Side-chain replacements in a minibinder against an Enterobacteriaceae orphan protein

The target was an orphan protein from Enterobacteriaceae, and the sequence used may represent a single domain of it. The site lay across a set of β-strands and their adjoining loops, where aromatic and aliphatic side chains were interspersed with charged and polar ones.

Target sequence: MFIVTALMITAPAVAKTPTNNLWDFIVYIKAATRHLTIDTVAQFPLSLTLDNQNEYVNFYQSNAVLLDDGSQIDDIDVRLRRIPKEQSAFISFSLKGQCVTLAQVRQHYSPLKITDTPRGHSVYEVTSYTAMLNDDQDVSFSFAEINPKCLSGVVIDHRE

Starting binder, 64 residues: MRHRIQKLDNSFDVQFSNGDSITIPFEPGKEPDGAIVTVEGKERMLQIRKFRGFYQAKLYPLLE

All structures and binding outcomes described here were predicted by computation; none was measured experimentally. In each round, a variant of the current lead (the best design up to that point) was compared with that lead.

Round 1. Arginine in place of Ile48, in strand 5 of the binder, scored below the starting design. Ile48 had made no persistent contact with the target, and the variant could not be placed reliably on the site. The isoleucine may have supported the binder's own fold, a role for which a long, charged side chain is often poorly suited, but the contacts did not establish a cause. Ile48 was retained.

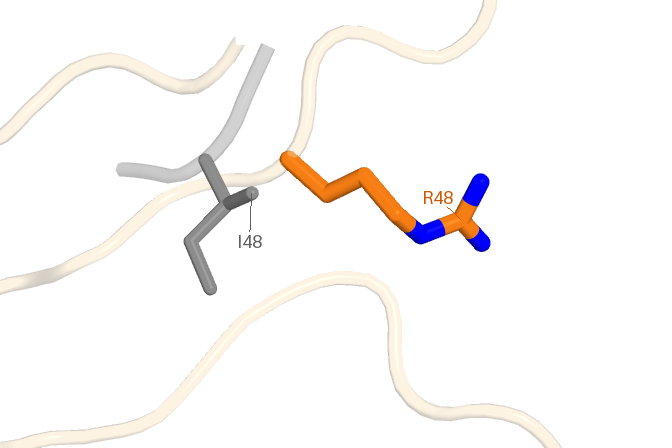
Arginine in place of binder Ile48, with the old side chain gray and the new one orange; target residues, blue in close-ups, were too distant to be drawn here. Here and below, any dashes link polar atoms that lie close in one sampled model; the text counts only contacts that most of the models share.

Round 2. With valine in place of the binder's loop residue Phe51, the design scored below the current lead and was set aside. The phenylalanine ring had rested against target Phe90, Val155 and Asp157, whereas no dependable binding arrangement was predicted with valine. Although also hydrophobic, valine is short and branches close to the backbone, so it may have lacked the reach to meet this patch.

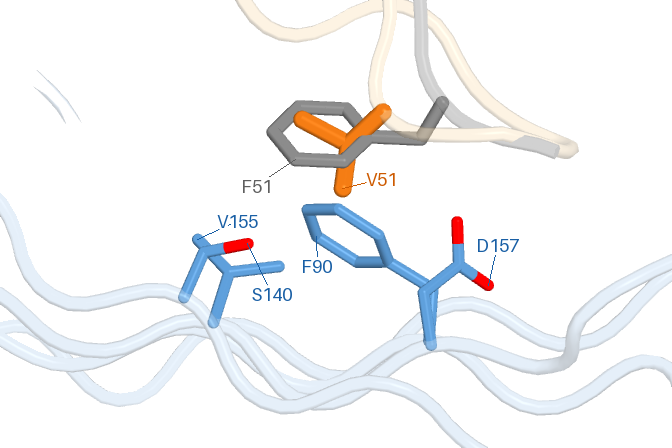
Valine in place of binder Phe51, with target Phe90, Ser140, Val155 and Asp157.

Round 3. Valine in place of Tyr60, in binder strand 6, scored about level with the current lead. Tyrosine had lain along target Ser122, Tyr124 and Glu125, of which valine reached only Tyr124. Elsewhere, binder Gln47 gained contact with target Glu125, and binder Gln56 lost contact with target Phe90. The aromatic ring appeared dispensable at position 60, but its removal offered no advantage and the lead was unchanged.

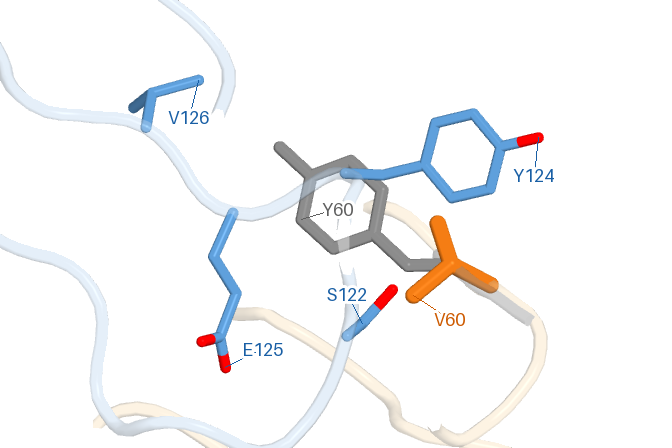
Valine in place of binder Tyr60, with target Ser122, Tyr124, Glu125 and Val126.

Round 4. Arginine in place of binder Phe51 scored above the current lead and was carried forward. It still packed against target Phe90, as arginine's long chain and flat guanidinium group allow, but gave up Val155 and Asp157. Next to it, binder Arg52 exchanged packing against target Arg159 for packing and a backbone hydrogen bond with target Arg81, despite their like charges. Hydrogen bonds from binder Arg49 to target Ser128 and from binder Gly53 to target Arg81 were lost. This mixed exchange did not clearly explain the gain.

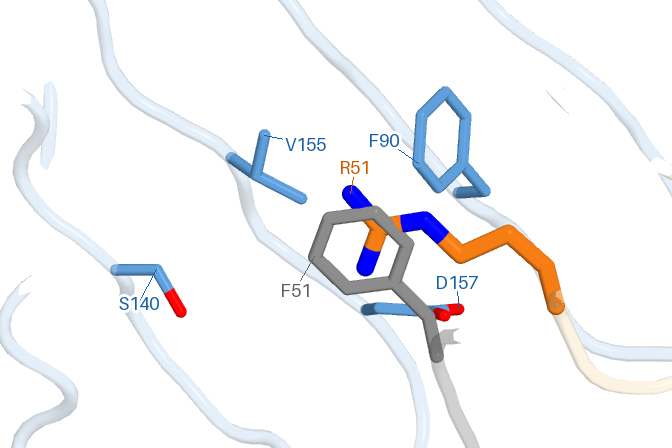
Arginine in place of binder Phe51, with target Phe90, Ser140, Val155 and Asp157.

Round 5. Three binder loop replacements were combined: leucine in place of Arg51, glycine in place of Arg52 and phenylalanine in place of Leu63. The variant scored far below the current lead and was discarded. In the lead, Arg51 had met target Phe90; Arg52 had engaged target Arg81, Ser88, His158 and Glu160; and Leu63 had lain against target Ser122 and Val123 while bonding to the His121 backbone. The variant had no well-defined position on the target. Glycine would remove a well-connected side chain and loosen the loop, but its effect could not be separated from the other two.

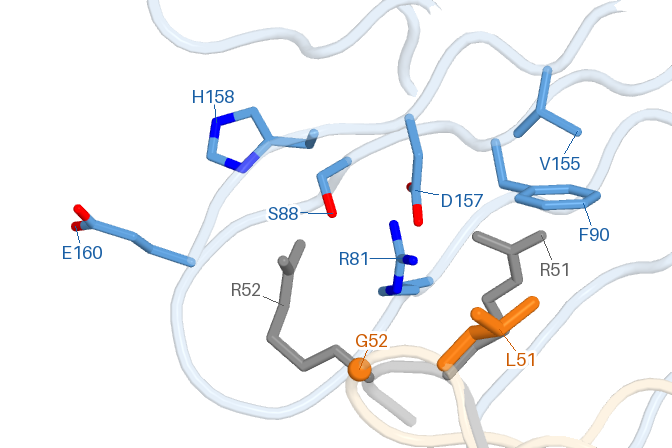
Glycine in place of binder Arg52 and leucine in place of Arg51, superimposed on the earlier design's pose, with target residues including Arg81, Ser88, Phe90, His158 and Glu160.

Round 6. Phenylalanine in place of Met45, in binder strand 5, gave a design that scored above the current lead and succeeded it. Methionine had touched only target His121, while phenylalanine kept that contact and extended to Glu125. A broad, rigid ring may have covered this target loop more effectively than the flexible methionine chain.

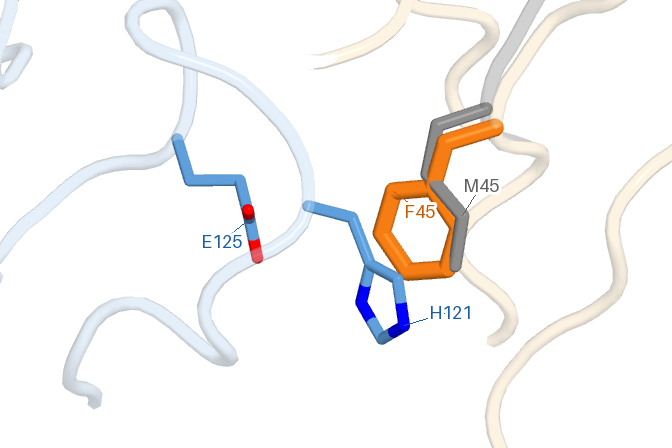
Phenylalanine in place of binder Met45, with target His121 and Glu125.

Round 7. Glutamine in place of Arg2, in the binder's N-terminal loop, scored below the current lead. Arginine had formed a salt bridge with target Asp51 and a hydrogen bond with target Gln61. The shorter, neutral glutamine only grazed those residues and target Ile76, which suggested that charge and reach were useful at this position. Arg2 was kept.

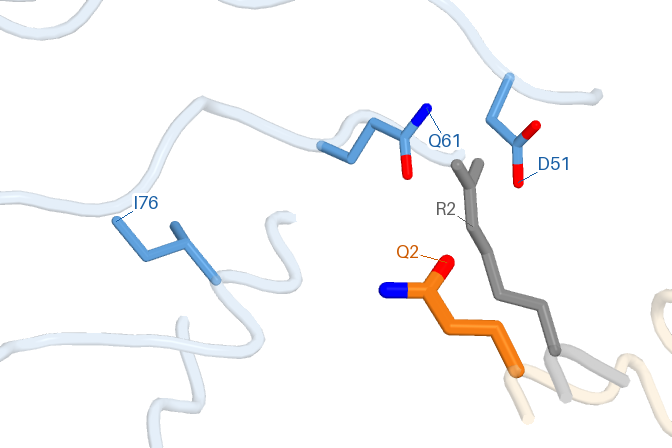
Glutamine in place of binder Arg2, with target Asp51, Gln61 and Ile76.

Round 8. The binder received lysine in place of Phe45 and tyrosine in place of Gln47, both in strand 5, together with histidine in place of loop residue Arg52. This combination scored far below the current lead and was not kept. Previously, Phe45 had contacted target His121 and Glu125, Gln47 target Arg119, and Arg52 target Arg81 and Glu160. The new complex was too uncertain for contacts to be assigned. As in round 5, a large drop accompanied the removal of Arg52, although neither round isolated that replacement.

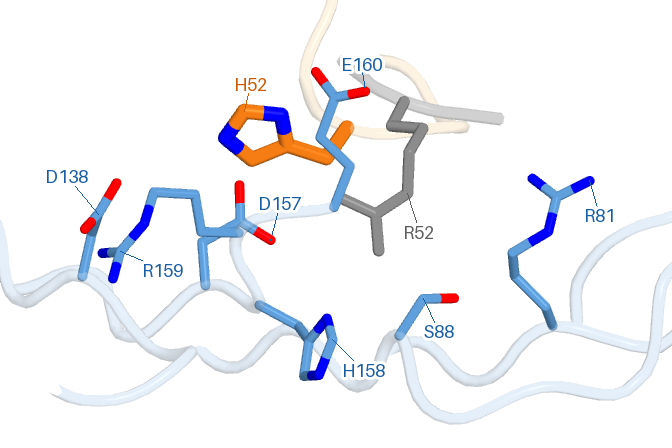
Histidine in place of binder Arg52, with target residues including Arg81, Asp138, Asp157, Arg159 and Glu160.

Round 9. Aspartate in place of binder Phe45 scored about the same as the current lead, which stayed in place. Aspartate remained against target His121 and added a hydrogen bond to it, but brought a negative charge close to target Glu125. Binder Gln47 meanwhile gained packing and a hydrogen bond with that glutamate. The new polar interactions may have offset both the repulsion and the loss of the ring.

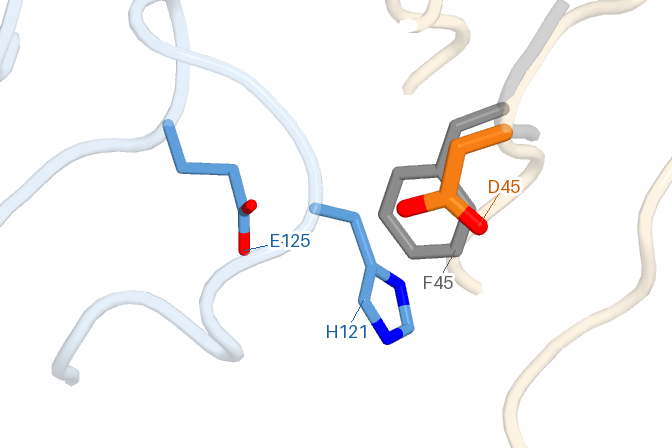
Aspartate in place of binder Phe45, with target His121 and Glu125.

Round 10. With leucine in place of binder Phe45, the variant scored far below the current lead and was dropped. Leucine itself touched target His121, Ser122 and Glu125, but binder Gln47 lost target Arg119, and binder Tyr60 lost target Ser122 and Glu125. Since aspartate had been tolerated, the absence of a ring was not a sufficient explanation. Disturbance of the neighboring contacts was a more plausible one, and hydrophobicity alone was evidently a poor guide here.

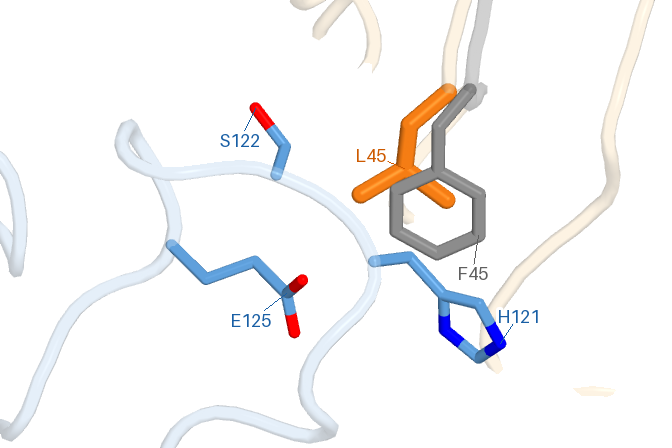
Leucine in place of binder Phe45, with target His121, Ser122 and Glu125.

Round 11. Arginine in place of binder Tyr60 scored below the current lead, so tyrosine remained. Arginine preserved packing against target Ser122 and Tyr124 and added a hydrogen bond to the Tyr124 backbone, but no longer met Glu125. Valine had also lost Glu125 in round 3, without penalty. The cost may instead have come from partly burying a charged, flexible side chain without a salt-bridge partner.

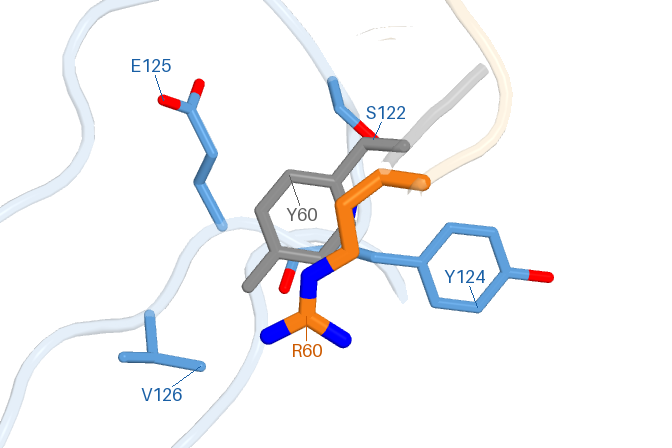
Arginine in place of binder Tyr60, with target Ser122, Tyr124, Glu125 and Val126.

Round 12. Arginine in place of Leu63, in the binder's C-terminal loop, scored above the current lead and was adopted. The main-chain hydrogen bond with target His121 and the packing against Ser122 and Val123 persisted, and a salt bridge formed with target Glu145. The aliphatic part of arginine apparently did the work of leucine, while its charged tip reached an additional partner.

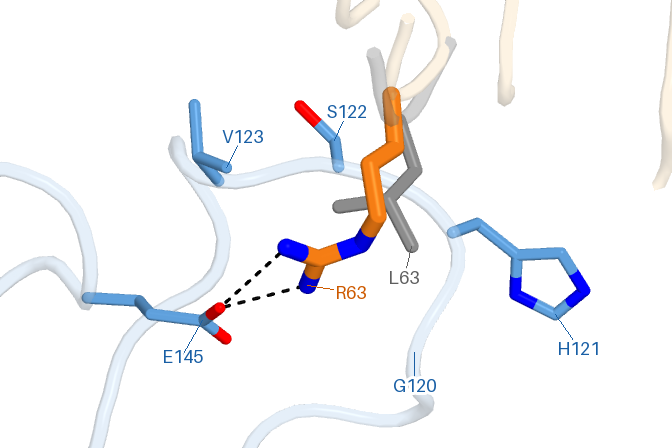
Arginine in place of binder Leu63, with target Gly120, His121, Ser122, Val123 and Glu145.

Round 13. A variant with proline in place of the binder's loop residue Asp33 scored far below the current lead. Aspartate had held target Arg119 through a salt bridge, packing and a backbone hydrogen bond. Proline made only marginal contact with that arginine, and binder Gln47 also lost its contact there. Proline has neither a charge nor a backbone NH, and it restricts loop geometry, any of which could have contributed. Asp33 was retained.

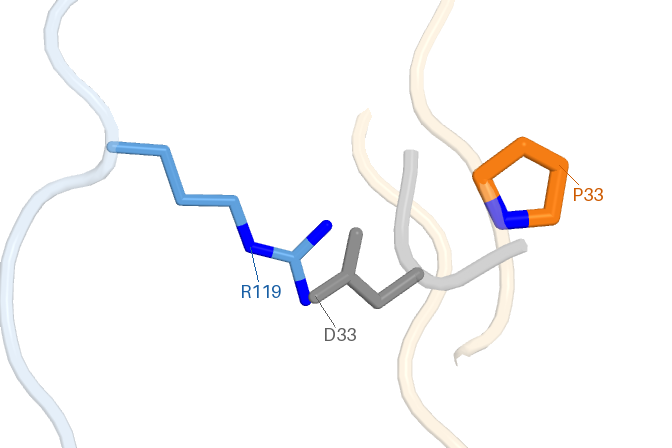
Proline in place of binder Asp33, with target Arg119.

Round 14. Phenylalanine in place of binder Arg51, a return to the starting residue, scored above the current lead and was carried forward. The ring again spanned target Phe90, Val155 and Asp157, where arginine had met only Phe90. Binder His3 gained a hydrogen bond to target Arg79, and binder Arg4 and Gln6 gained packing against target Phe59 and Tyr56, respectively. Binder Gln47 lost target Arg119, and binder Arg52 lost its backbone bond to target Arg81. The preference was the opposite of that in round 4. It may have depended on Phe45 and Arg63, which the binder had since acquired, but the contacts did not resolve the reversal.

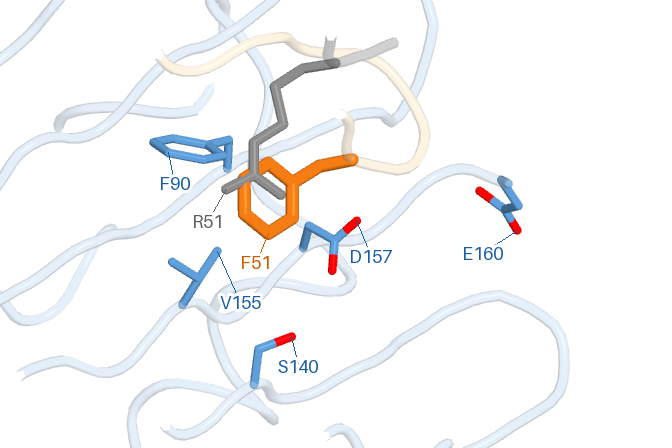
Phenylalanine in place of binder Arg51, with target Phe90, Ser140, Val155, Asp157 and Glu160.

Round 15. Glycine in place of Arg49, in binder strand 5, scored far below the current lead and was rejected. Arginine had formed a salt bridge with target Asp116 and hydrogen bonds with target Ser128 and Ser142. Glycine maintained no contact, and the hydrogen bond from binder His3 to target Arg79 also disappeared. Loss of this polar network was the likely cause, perhaps compounded by glycine's tendency to destabilize β-strands.

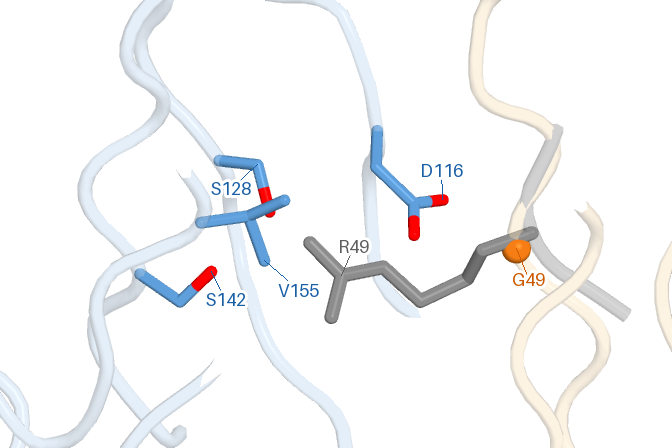
Glycine in place of binder Arg49, with target Asp116, Ser128, Ser142 and Val155.

Round 16. Valine in place of His3 in binder strand 1, tyrosine in place of Phe45 and methionine in place of Tyr60 together scored above the current lead, and all were kept. Val3 only brushed target Arg79, with which histidine had packed and hydrogen-bonded. Tyr45 retained target His121 and Glu125, and Met60 retained target Ser122, Tyr124 and Glu125. Binder Arg49 gained packing against target Asp116 and Val126, binder Arg52 exchanged packing against target His158 for Asp138, and binder Ile36 lost target His121. Closer seating of the two arginines may have helped, but no single replacement could be credited.

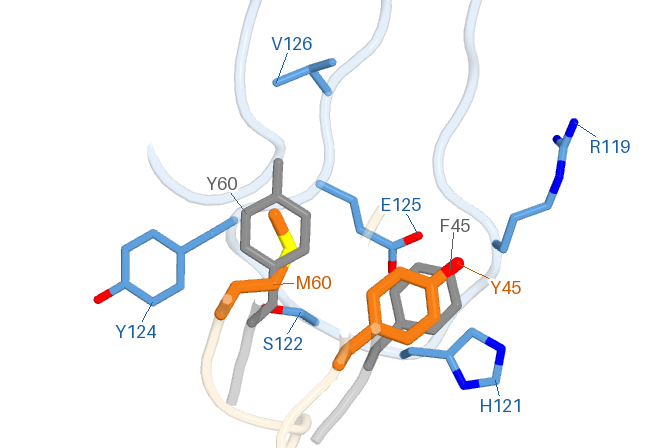
Methionine in place of binder Tyr60 and tyrosine in place of Phe45, with target Arg119, His121, Ser122, Tyr124, Glu125 and Val126.

The design from round 16 was the best overall. It scored far above the starting binder, and its interface was predicted with confidence. It differed from the start by Val3, Tyr45, Met60 and Arg63.

Final binder sequence: MRVRIQKLDNSFDVQFSNGDSITIPFEPGKEPDGAIVTVEGKERYLQIRKFRGFYQAKLMPLRE

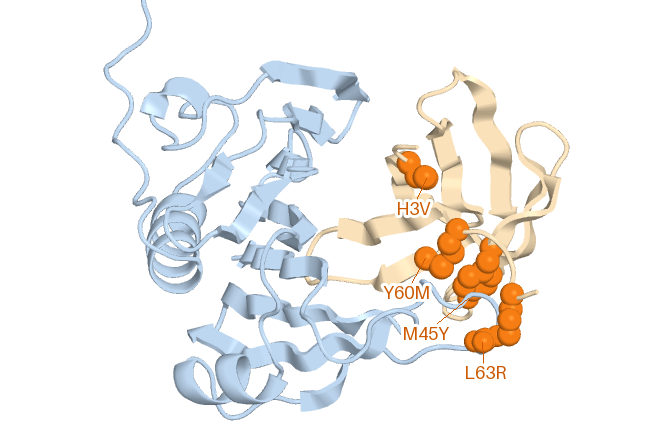
The whole final complex, with the target pale blue, the binder pale orange and the side chains that differed from the start shown as orange spheres.

Overall, the predictions favored a binder that paired its charges with those of the target. Binder Arg49 against target Asp116 and the nearby serines, and binder Asp33 against target Arg119, appeared especially important, although they were tested only with glycine and proline, which also affect the backbone. Arginine was also preferred at binder position 2, facing target Asp51, and at position 63, facing target Glu145. Binder Arg52 formed a salt bridge with target Asp138 in the final model, but was only ever replaced alongside other residues.

Beside these charges, the models favored a large side chain at binder position 51 that could reach target Phe90, with phenylalanine preferred in the later background. Binder Phe54 lay against a broad target patch including Val57, Leu80 and Phe90, but was never varied. Along the target loop from His121 to Glu125, binder position 45 accepted phenylalanine or aspartate, and position 60 accepted the uncharged tyrosine or valine; Tyr45 and Met60 were supported only in combination. The predictions disfavored removing the paired charges, shortening position 51 to valine, placing leucine at position 45, and introducing arginine at position 48 or 60.